# Side-chain changes in a minibinder against guanylate kinase

The target was guanylate kinase from Lactobacillaceae.

Target sequence: MTTKRIFVITGPTGSGKTTVSHYLRSQYQIPQVITHTTRAPREGEVGGRDYYFETPASFVTKHYLEHVTYSGNQYGSSREGLAAAWERSPLISIVLDTAGAITYARELGEQAVVIYLEVADQEALIQRLTKRGDLPSRIKKRVASDEYLRDQALPVGLVGHAHVIVNDDWQATRRQLDELVTEYCQHDVVTKD

Starting binder sequence: MLEEELEDLYRRALEEFPDAEPIIEAFKQGDSNREAELELDRFFEEHGFSEEASKEFRRQIQS

Modelled complex:
């Protein structure tokens, strides 16, 4: 029996959080937690799939691990939402900003497996893109952004609580993700190719 | 909204929005997440795109 865990994917903008979340879902059927919002559904969104769409009154009835406000709307992940996801899978995931990840590490202890993504070698990436003749202005803007992100240190609240993965070689990143999932999955690792 | 504004939005997203390509692809596949959505929302706000262009962009990348 696999112990209930949540993979908390975090890191600076541009570190590949969405790519890692998709990998866990597609390769391991690790579903994302459905979070709550007070904003109205957009065209094509479905309650209970994309978000739990709340009113201001119903939003406050849930027990949040973290919540944020953006443009007058509230967003949050709740203990109820985690419980619902854990009924479907012992391993679940969520993408959060680093403040939310710190809260998860503190509140959930060993249940929270925090993955902090970094980009280690932006200069080599720029050289590869420049050699191929890719968009020069886009490369220039990416360099400035990545240099800023590279200067940001792992938040103090995550030191000793996060698995730091340098996301510059996707094959190496996948290998590290596979090792983490295998560590927390006790059954049927005899998956063949 | 004007087709020209939408084309400008796509061009500037590829130039100025970190992780634009994986985020757009995740929306197309129905595999997005809250942080990606909020990062996209901030991009629209910071660049002053019209609400009509922003709604049309979202509609196109979610189908």
């Amino acid at each position: 029996m696999t112990t209930k865990r949540i993979f908390v994917i975090t890191g600076p903008t541009g570190s590949g959080k969405t790519t890692v979340s998709h990998y866990l879902r597609s390769q391991y059927q690790i579903p994302q937690v459905i979070t709550h919002t007070t904003r109205a559904p957009r065209e094509g969104e479905v309650g209970g799939r994309d978000y739990y769409f709340e009113t201001p009154a119903s939003f406050v009835t849930k027990h949040y691990l973290e919540h944020v406000t953006y443009s007058g709307n509230q967003y949050g992940s709740s203990r109820e939402g985690l419980a619902a996801a854990w009924e479907r899978s012992p391993l679940i995931s969520i993408v959060l900003d680093t403040a939310g990840a710190i809260t998860y590490a503190r509140e959930l202890g060993e249940q929270a497996v925090v993955i902090y993504l970094e980009v280690a070698d932006q200069e080599a990436l720029i050289q590869r893109l420049t050699k191929r003749g890719d968009l020069p202005s886009r490369i220039k803007k990416r360099v400035a952004s990545d240099e800023y992100l590279r200067d940001q240190a792992l938040p103090v609240g995550l030191v000793g609580h996060a698995h730091v993965i340098v996301n510059d070689d996707w094959q190496a990143t996948r290998r590290q993700l596979d090792e983490l999932v295998t560590e927390y999955c006790q059954h049927d690792v005899v998956t063949k190719d | 909204m004007l087709e020209e504004e939408l084309e400008d939005l796509y061009r500037r997203a590829l130039e100025e929005f970190p992780d634009a390509e994986p985020i757009i692809e995740a929306f197309k596949q129905g595999d997005s997440n809250r942080e990606a959505e909020l990062e996209l929302d901030r991009f629209f706000e910071e660049h002053g795109f019209s609400e009509e262009a922003s709604k049309e962009f979202r509609r196109q990348i979610q189908s």

All structures and binding effects described here were predicted by computer, and none was measured in a laboratory.

## 1. Positions 35 and 38

The first variant had aspartate in place of Glu35 and histidine in place of Leu38, both in the binder's third helix. Predicted affinity increased, and it became the running best.

Glu35 had rested against the target's Val95, Leu96 and Asp97, bringing two negative charges together. The shorter Asp35 kept Val95 and formed a salt bridge with target Lys17. His38 lay against target Tyr70 and Tyr75, as leucine had. Elsewhere, binder Asp41 lost its salt bridge to target Arg42. This variant alone could not show which change helped.

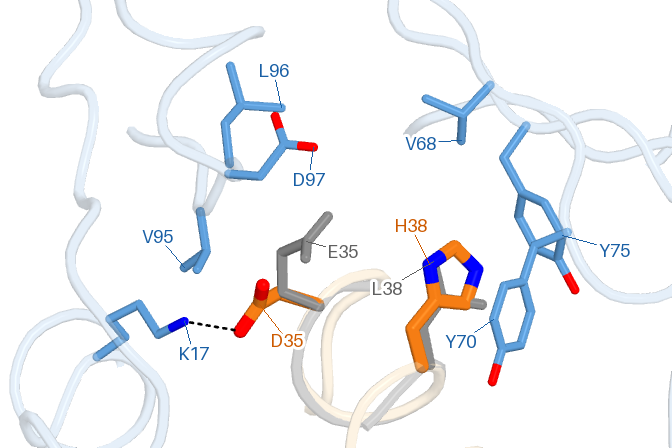
Aspartate in place of Glu35 and histidine in place of Leu38, with old side chains gray, new ones orange, and target residues, including Lys17, Tyr70, Tyr75 and Asp97, blue. These views use one predicted model apiece and draw its polar contacts as dashes; the text goes by what most predictions agree on, which may be fewer bonds.

## 2. Position 32

With proline in place of Ser32, in a binder loop, predicted affinity decreased sharply.

The serine's backbone had made a hydrogen bond with target Gln32, and the variant could not be placed reliably on the target. Proline lacks a backbone amide hydrogen and restricts the chain's shape, so it may have distorted this loop.

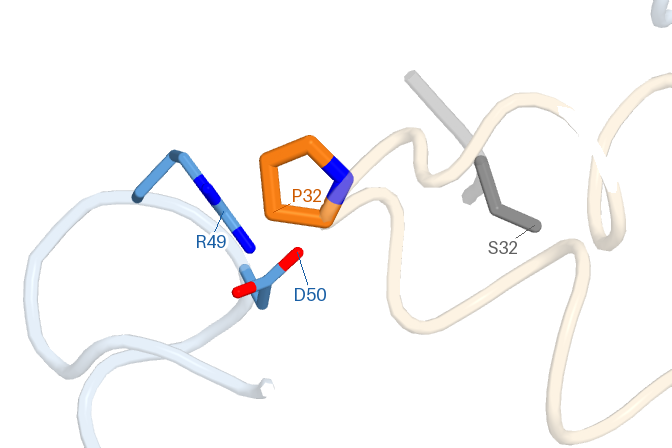
Proline in place of Ser32, overlaid on the earlier pose near target Arg49 and Asp50.

## 3. Positions 37 and 39

This variant put tryptophan in place of Glu37 and tyrosine in place of Glu39, in the third helix. It was expected to be a much weaker binder.

Glu37 had formed salt bridges with target Arg39 and Arg42, while Glu39 had paired with target Lys17. No dependable complex emerged with the aromatic residues. Lost charge pairing and added bulk were both plausible causes, and the two changes could not be judged separately.

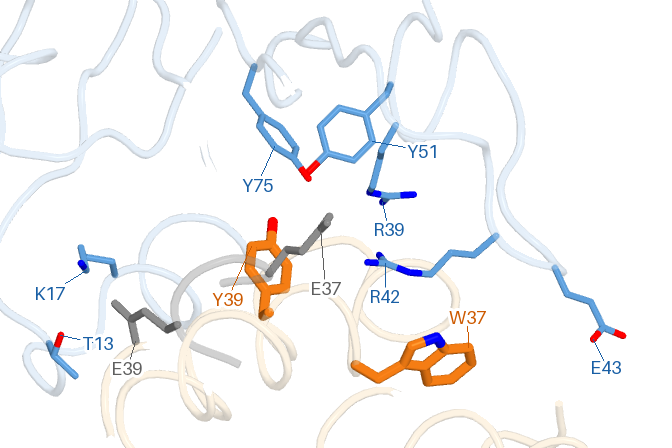
Tryptophan in place of Glu37 and tyrosine in place of Glu39, overlaid on the earlier pose with target Lys17, Arg39, Arg42 and Tyr51.

## 4. Position 34

Histidine in place of Arg34, in the third helix, greatly decreased predicted affinity.

The arginine had lain against target Tyr51 and Tyr75 and formed a salt bridge with target Glu66. With histidine, the binder's placement became uncertain. Being shorter and mostly uncharged, histidine probably could not reproduce that pairing.

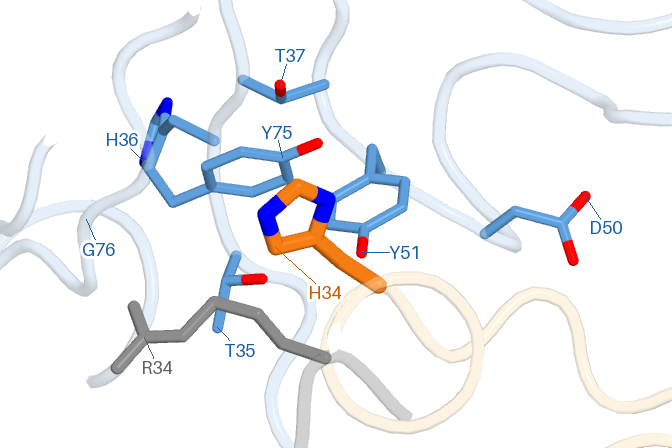
Histidine in place of Arg34, superimposed on the earlier pose beside target Asp50, Tyr51 and Tyr75.

## 5. Positions 19 and 31

Two binder loop changes came together: valine in place of Asp19 and histidine in place of Asp31. The result was expected to be a far weaker binder.

Val19 still touched target Gly14 but lost the aspartate's hydrogen bond to the backbone of target Gly16. His31 gave up a salt bridge with target Arg25, although it hydrogen-bonded to target Ser21 and the backbone of His22. The new contacts apparently did not cover the losses, but either change could have been responsible.

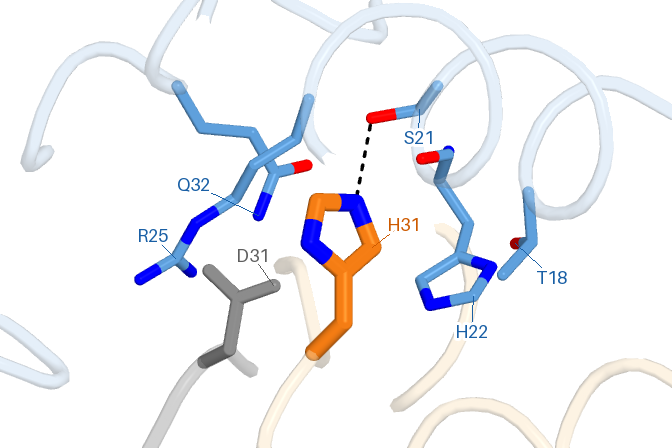
Histidine in place of Asp31, with target Ser21, His22, Arg25 and Gln32.

## 6. Position 34

Proline in place of the binder's Arg34 brought a large decrease in predicted affinity.

No trustworthy bound arrangement was found. Proline could not supply the salt bridge to target Glu66, and its rigid ring may also have disturbed the helix.

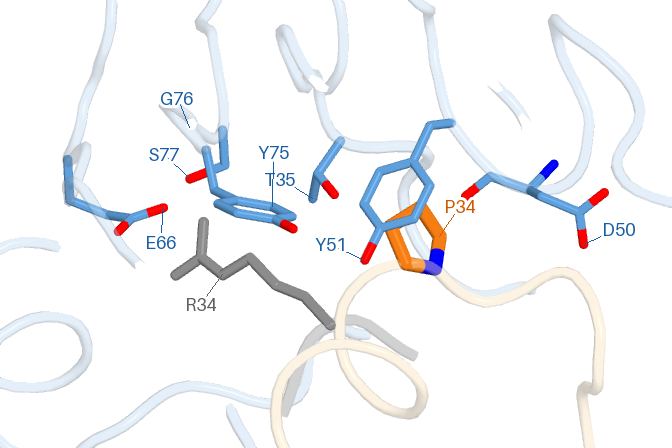
Proline in place of Arg34, laid over the earlier pose with target Tyr51, Glu66 and Tyr75.

## 7. Positions 34 and 37

With methionine in place of Arg34 and proline in place of Glu37, the design was expected to be a much weaker binder.

Its position on the target was unresolved. Methionine offered length without a charge for target Glu66, while proline removed the partner of target Arg39 and Arg42 and risked kinking the helix. Any of these might have contributed.

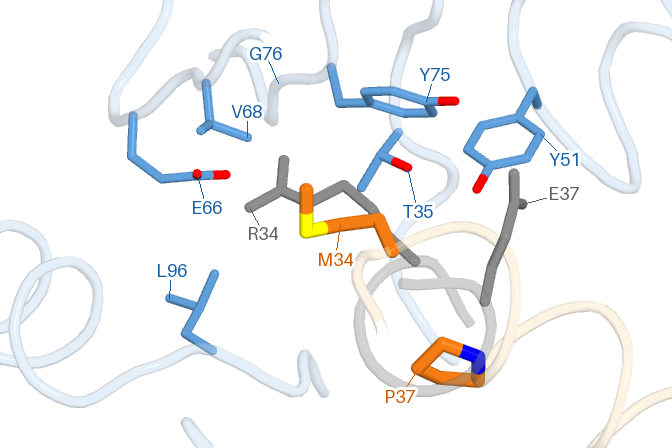
Methionine in place of Arg34 and proline in place of Glu37, with target Tyr51, Glu66 and Tyr75.

## 8. Position 35

Glutamate in place of Asp35 restored the binder's starting residue. Predicted affinity increased, making this the running best.

Glu35 gave up the salt bridge to target Lys17 and returned to target Val95, Leu96 and Asp97. The longer side chain's packing may have outweighed both the lost bridge and the nearby negative charge.

The design now differed from the start only by His38, which isolated that change as beneficial. Its ring perhaps suited target Tyr70 and Tyr75 better than leucine did.

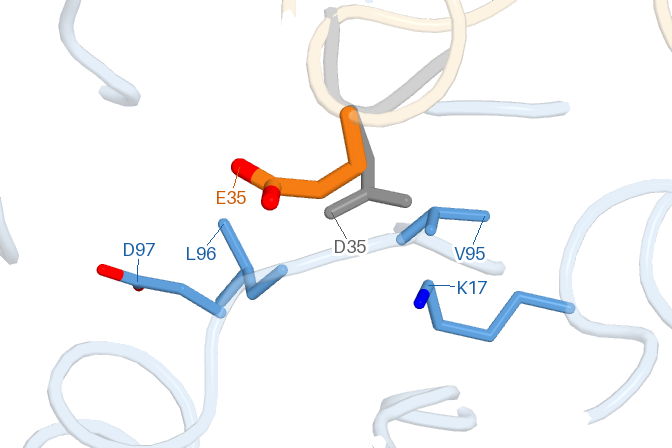
Glutamate in place of Asp35, with target Lys17, Val95, Leu96 and Asp97.

## 9. Position 37

The binder next received tyrosine in place of Glu37, and predicted affinity decreased steeply.

In the running best, this glutamate bridged to target Arg39 and Arg42 and hydrogen-bonded to target Tyr51 and Tyr75. The variant yielded no convincing complex. As a single change, it suggested that this site needed a carboxylate more than a large neutral ring, even with target Glu45 nearby.

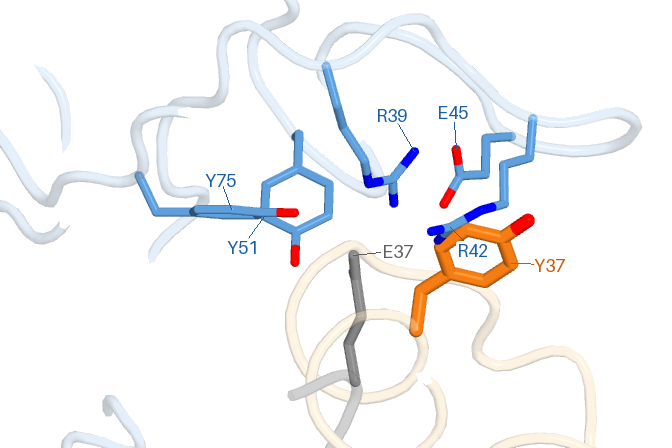
Tyrosine in place of Glu37, overlaid on the earlier pose among target Arg39, Arg42, Glu45, Tyr51 and Tyr75.

## 10. Position 34

A variant with glutamine in place of Arg34 was expected to be a far weaker binder.

The arginine had contacted target Glu66 and Tyr75, and without it the binder had no well-defined placement. Glutamine can donate hydrogen bonds, so polarity alone seemed insufficient without arginine's reach and positive charge.

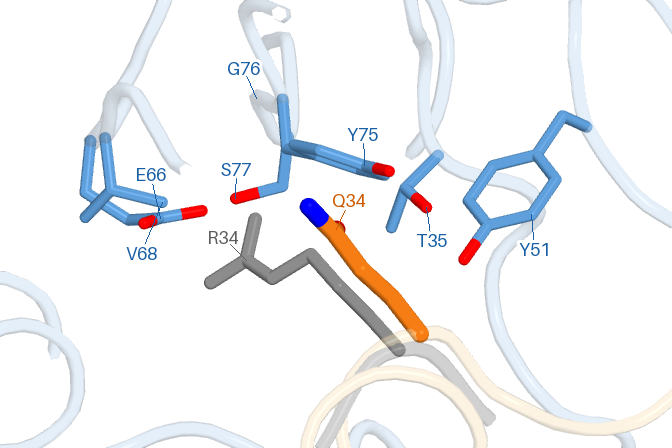
Glutamine in place of Arg34, superimposed on the earlier pose with target Tyr51, Glu66 and Tyr75.

## 11. Position 19

Asparagine in place of the binder's Asp19 decreased predicted affinity by a wide margin.

Asn19 hydrogen-bonded to the backbone of target Gly14 instead of Gly16, and binder Pro18 lost contact with target Thr13. Backbone amides in glycine-rich loops often cradle negative groups. Since the side chain hardly changed in size, losing its charge was the likely cause.

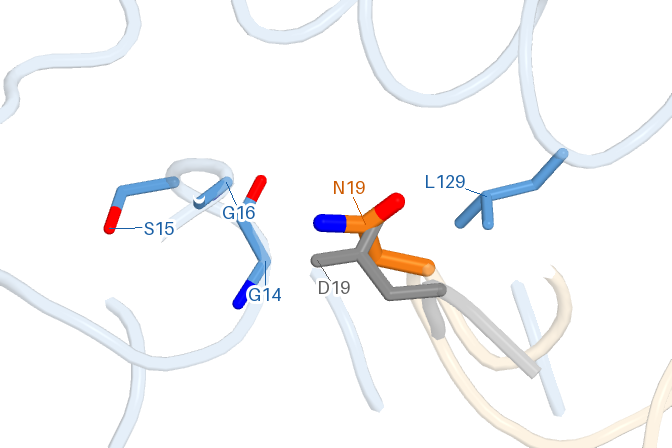
Asparagine in place of Asp19, with the old binder laid over the new pose beside target Gly14, Ser15 and Gly16.

## 12. Position 38

With glycine in place of His38, the variant was expected to be a much weaker binder.

Histidine had rested on target Tyr70 and Tyr75, with a backbone hydrogen bond to Tyr70. The glycine variant could not be positioned with confidence. Removing the side chain probably left the tyrosines uncovered and may have loosened the helix.

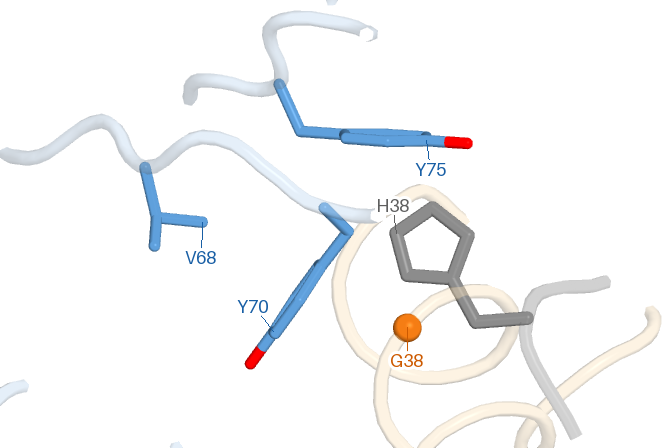
Glycine in place of His38, with target Val68, Tyr70 and Tyr75.

## 13. Positions 31 and 58

This variant combined lysine in place of Asp31 with tryptophan in place of Arg58, in the binder's fourth helix. Predicted affinity was essentially unchanged, and the running best was retained.

Lys31 still touched target Arg25 and kept a backbone hydrogen bond to target Gln32, but lost the salt bridge and side-chain hydrogen bonds. Trp58 lay against target Arg42 without arginine's repelling charge. The changes might each have been neutral, or a loss at one position might have cancelled a gain at the other.

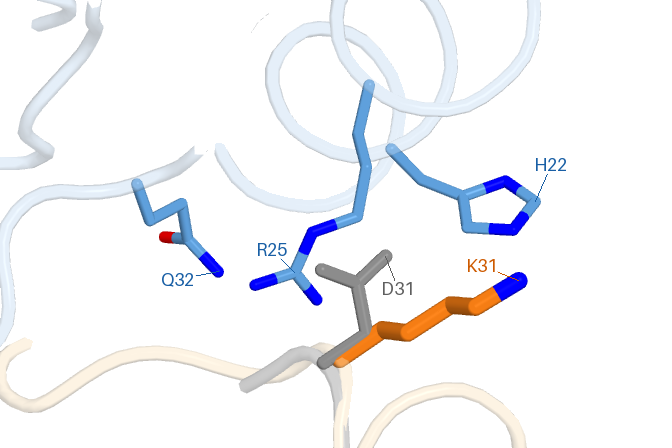
Lysine in place of Asp31, with the old binder overlaid on the new pose near target His22, Arg25 and Gln32.

## 14. Positions 35 and 58

Methionine in place of Glu35 was paired with glutamine in place of Arg58. Predicted affinity decreased greatly.

Binder Glu35 had contacted target Val95, Leu96 and Asp97, and binder Arg58 had touched target Arg42. With no reliable structure for the variant, the contacts could neither explain the decrease nor assign it to one change.

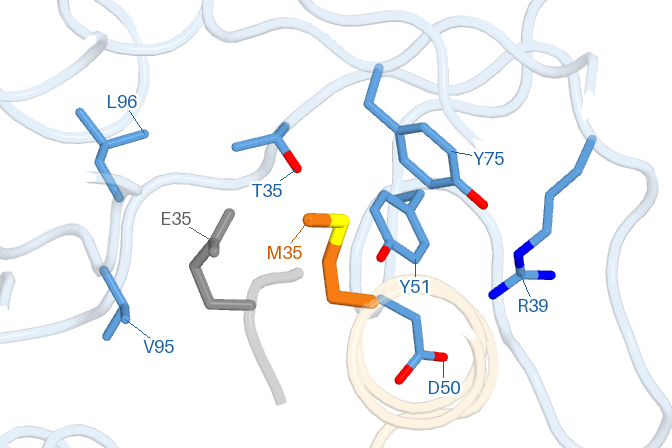
Methionine in place of Glu35, laid over the earlier pose with target Tyr51, Tyr75, Val95 and Leu96.

## 15. Position 19

Tyrosine in place of Asp19 gave what was expected to be a far weaker binder.

The ring lay against target Thr13 and Gly14, but the hydrogen bond to the Gly16 backbone disappeared. Salt bridges gained elsewhere, from binder Asp41 to target Arg42 and binder Glu46 to target Arg142, evidently did not compensate. Like the valine and asparagine variants, this one pointed to a need for negative charge here.

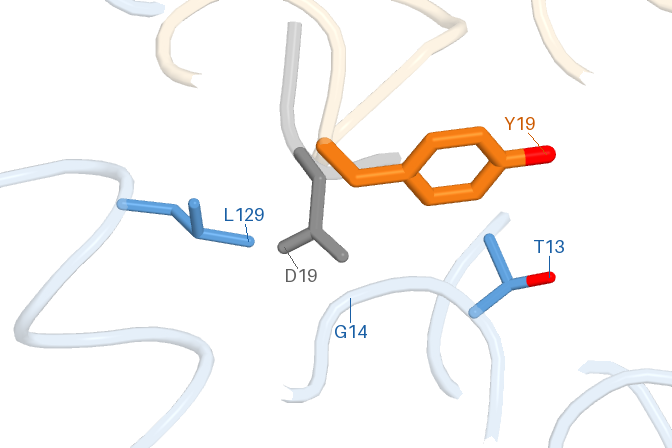
Tyrosine in place of Asp19, with the old binder superimposed on the new pose beside target Thr13, Gly14 and Leu129.

## 16. Position 58

With tyrosine in place of Arg58, predicted affinity increased, and the variant became the running best.

Tyr58 preserved the contact with target Arg42 while removing a neighboring positive charge. Hydrogen bonds also appeared from binder Gln62 to target Arg42 and from binder Glu39 to target Thr13. An aromatic ring can interact favorably with arginine, which plausibly explained the gain. Tryptophan might have done likewise, but it had not been tried alone.

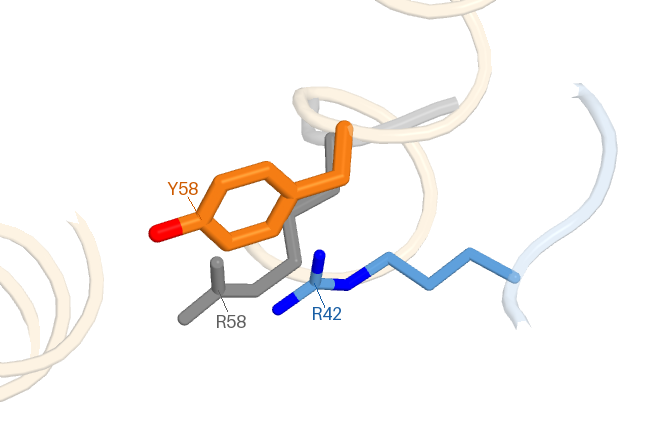
Tyrosine in place of Arg58, with the old binder laid over the new pose next to target Arg42.

## 17. Positions 16 and 34

Arginine in place of Glu16, in the binder's first helix, came with tyrosine in place of Arg34. A large decrease in predicted affinity followed.

The bound arrangement was uncertain. Glu16 had made no consistent target contact, whereas Arg34 had paired with target Glu66. The earlier variants made position 34 the likelier cause, though an effect of Arg16 could not be excluded.

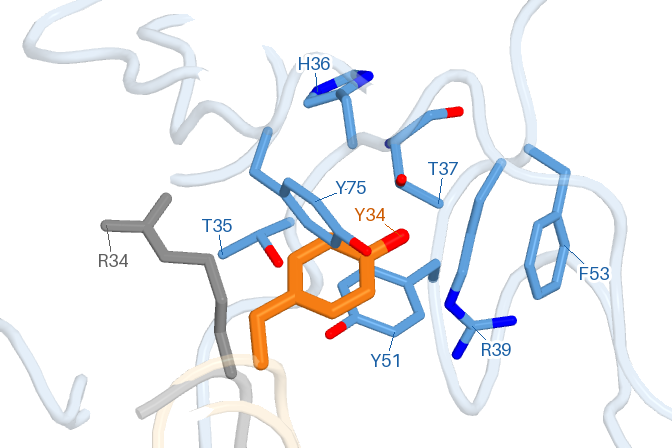
Tyrosine in place of Arg34, overlaid on the earlier pose with target Arg39, Tyr51, Phe53 and Tyr75.

## The resulting design and its lessons

Variant 16 was the best overall, carrying histidine in place of Leu38 and tyrosine in place of Arg58. It was expected to be a much stronger binder than the starting design, and its interface was predicted with confidence.

Final binder sequence: MLEEELEDLYRRALEEFPDAEPIIEAFKQGDSNREAEHELDRFFEEHGFSEEASKEFYRQIQS

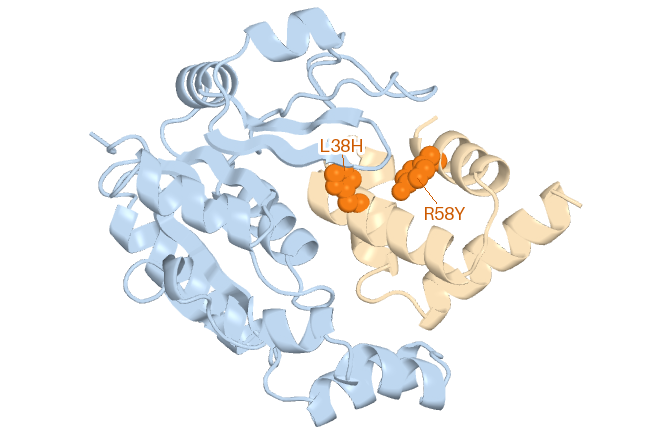
The final complex, with the target pale blue, the binder pale orange and the side chains that differed from the start as orange spheres.

The predictions favored three charged anchors on the binder: Asp19 against the backbone of the target's glycine-rich loop, Arg34 reaching target Glu66, and Glu37 paired with target Arg39 and Arg42. Every variant that replaced one of them had far lower predicted affinity.

Around these anchors, they favored histidine at binder position 38 against target Tyr70 and Tyr75, and a neutral aromatic side chain, tyrosine, at 58 against target Arg42. At 35 they preferred the longer glutamate, even though aspartate offered a salt bridge. The needs of positions 31 and 39 remained less clear, since neither was changed alone.

The predictions argued against trading an anchor's charge for bulk or neutral polarity, placing proline at 32 or 34, and reducing position 38 to glycine.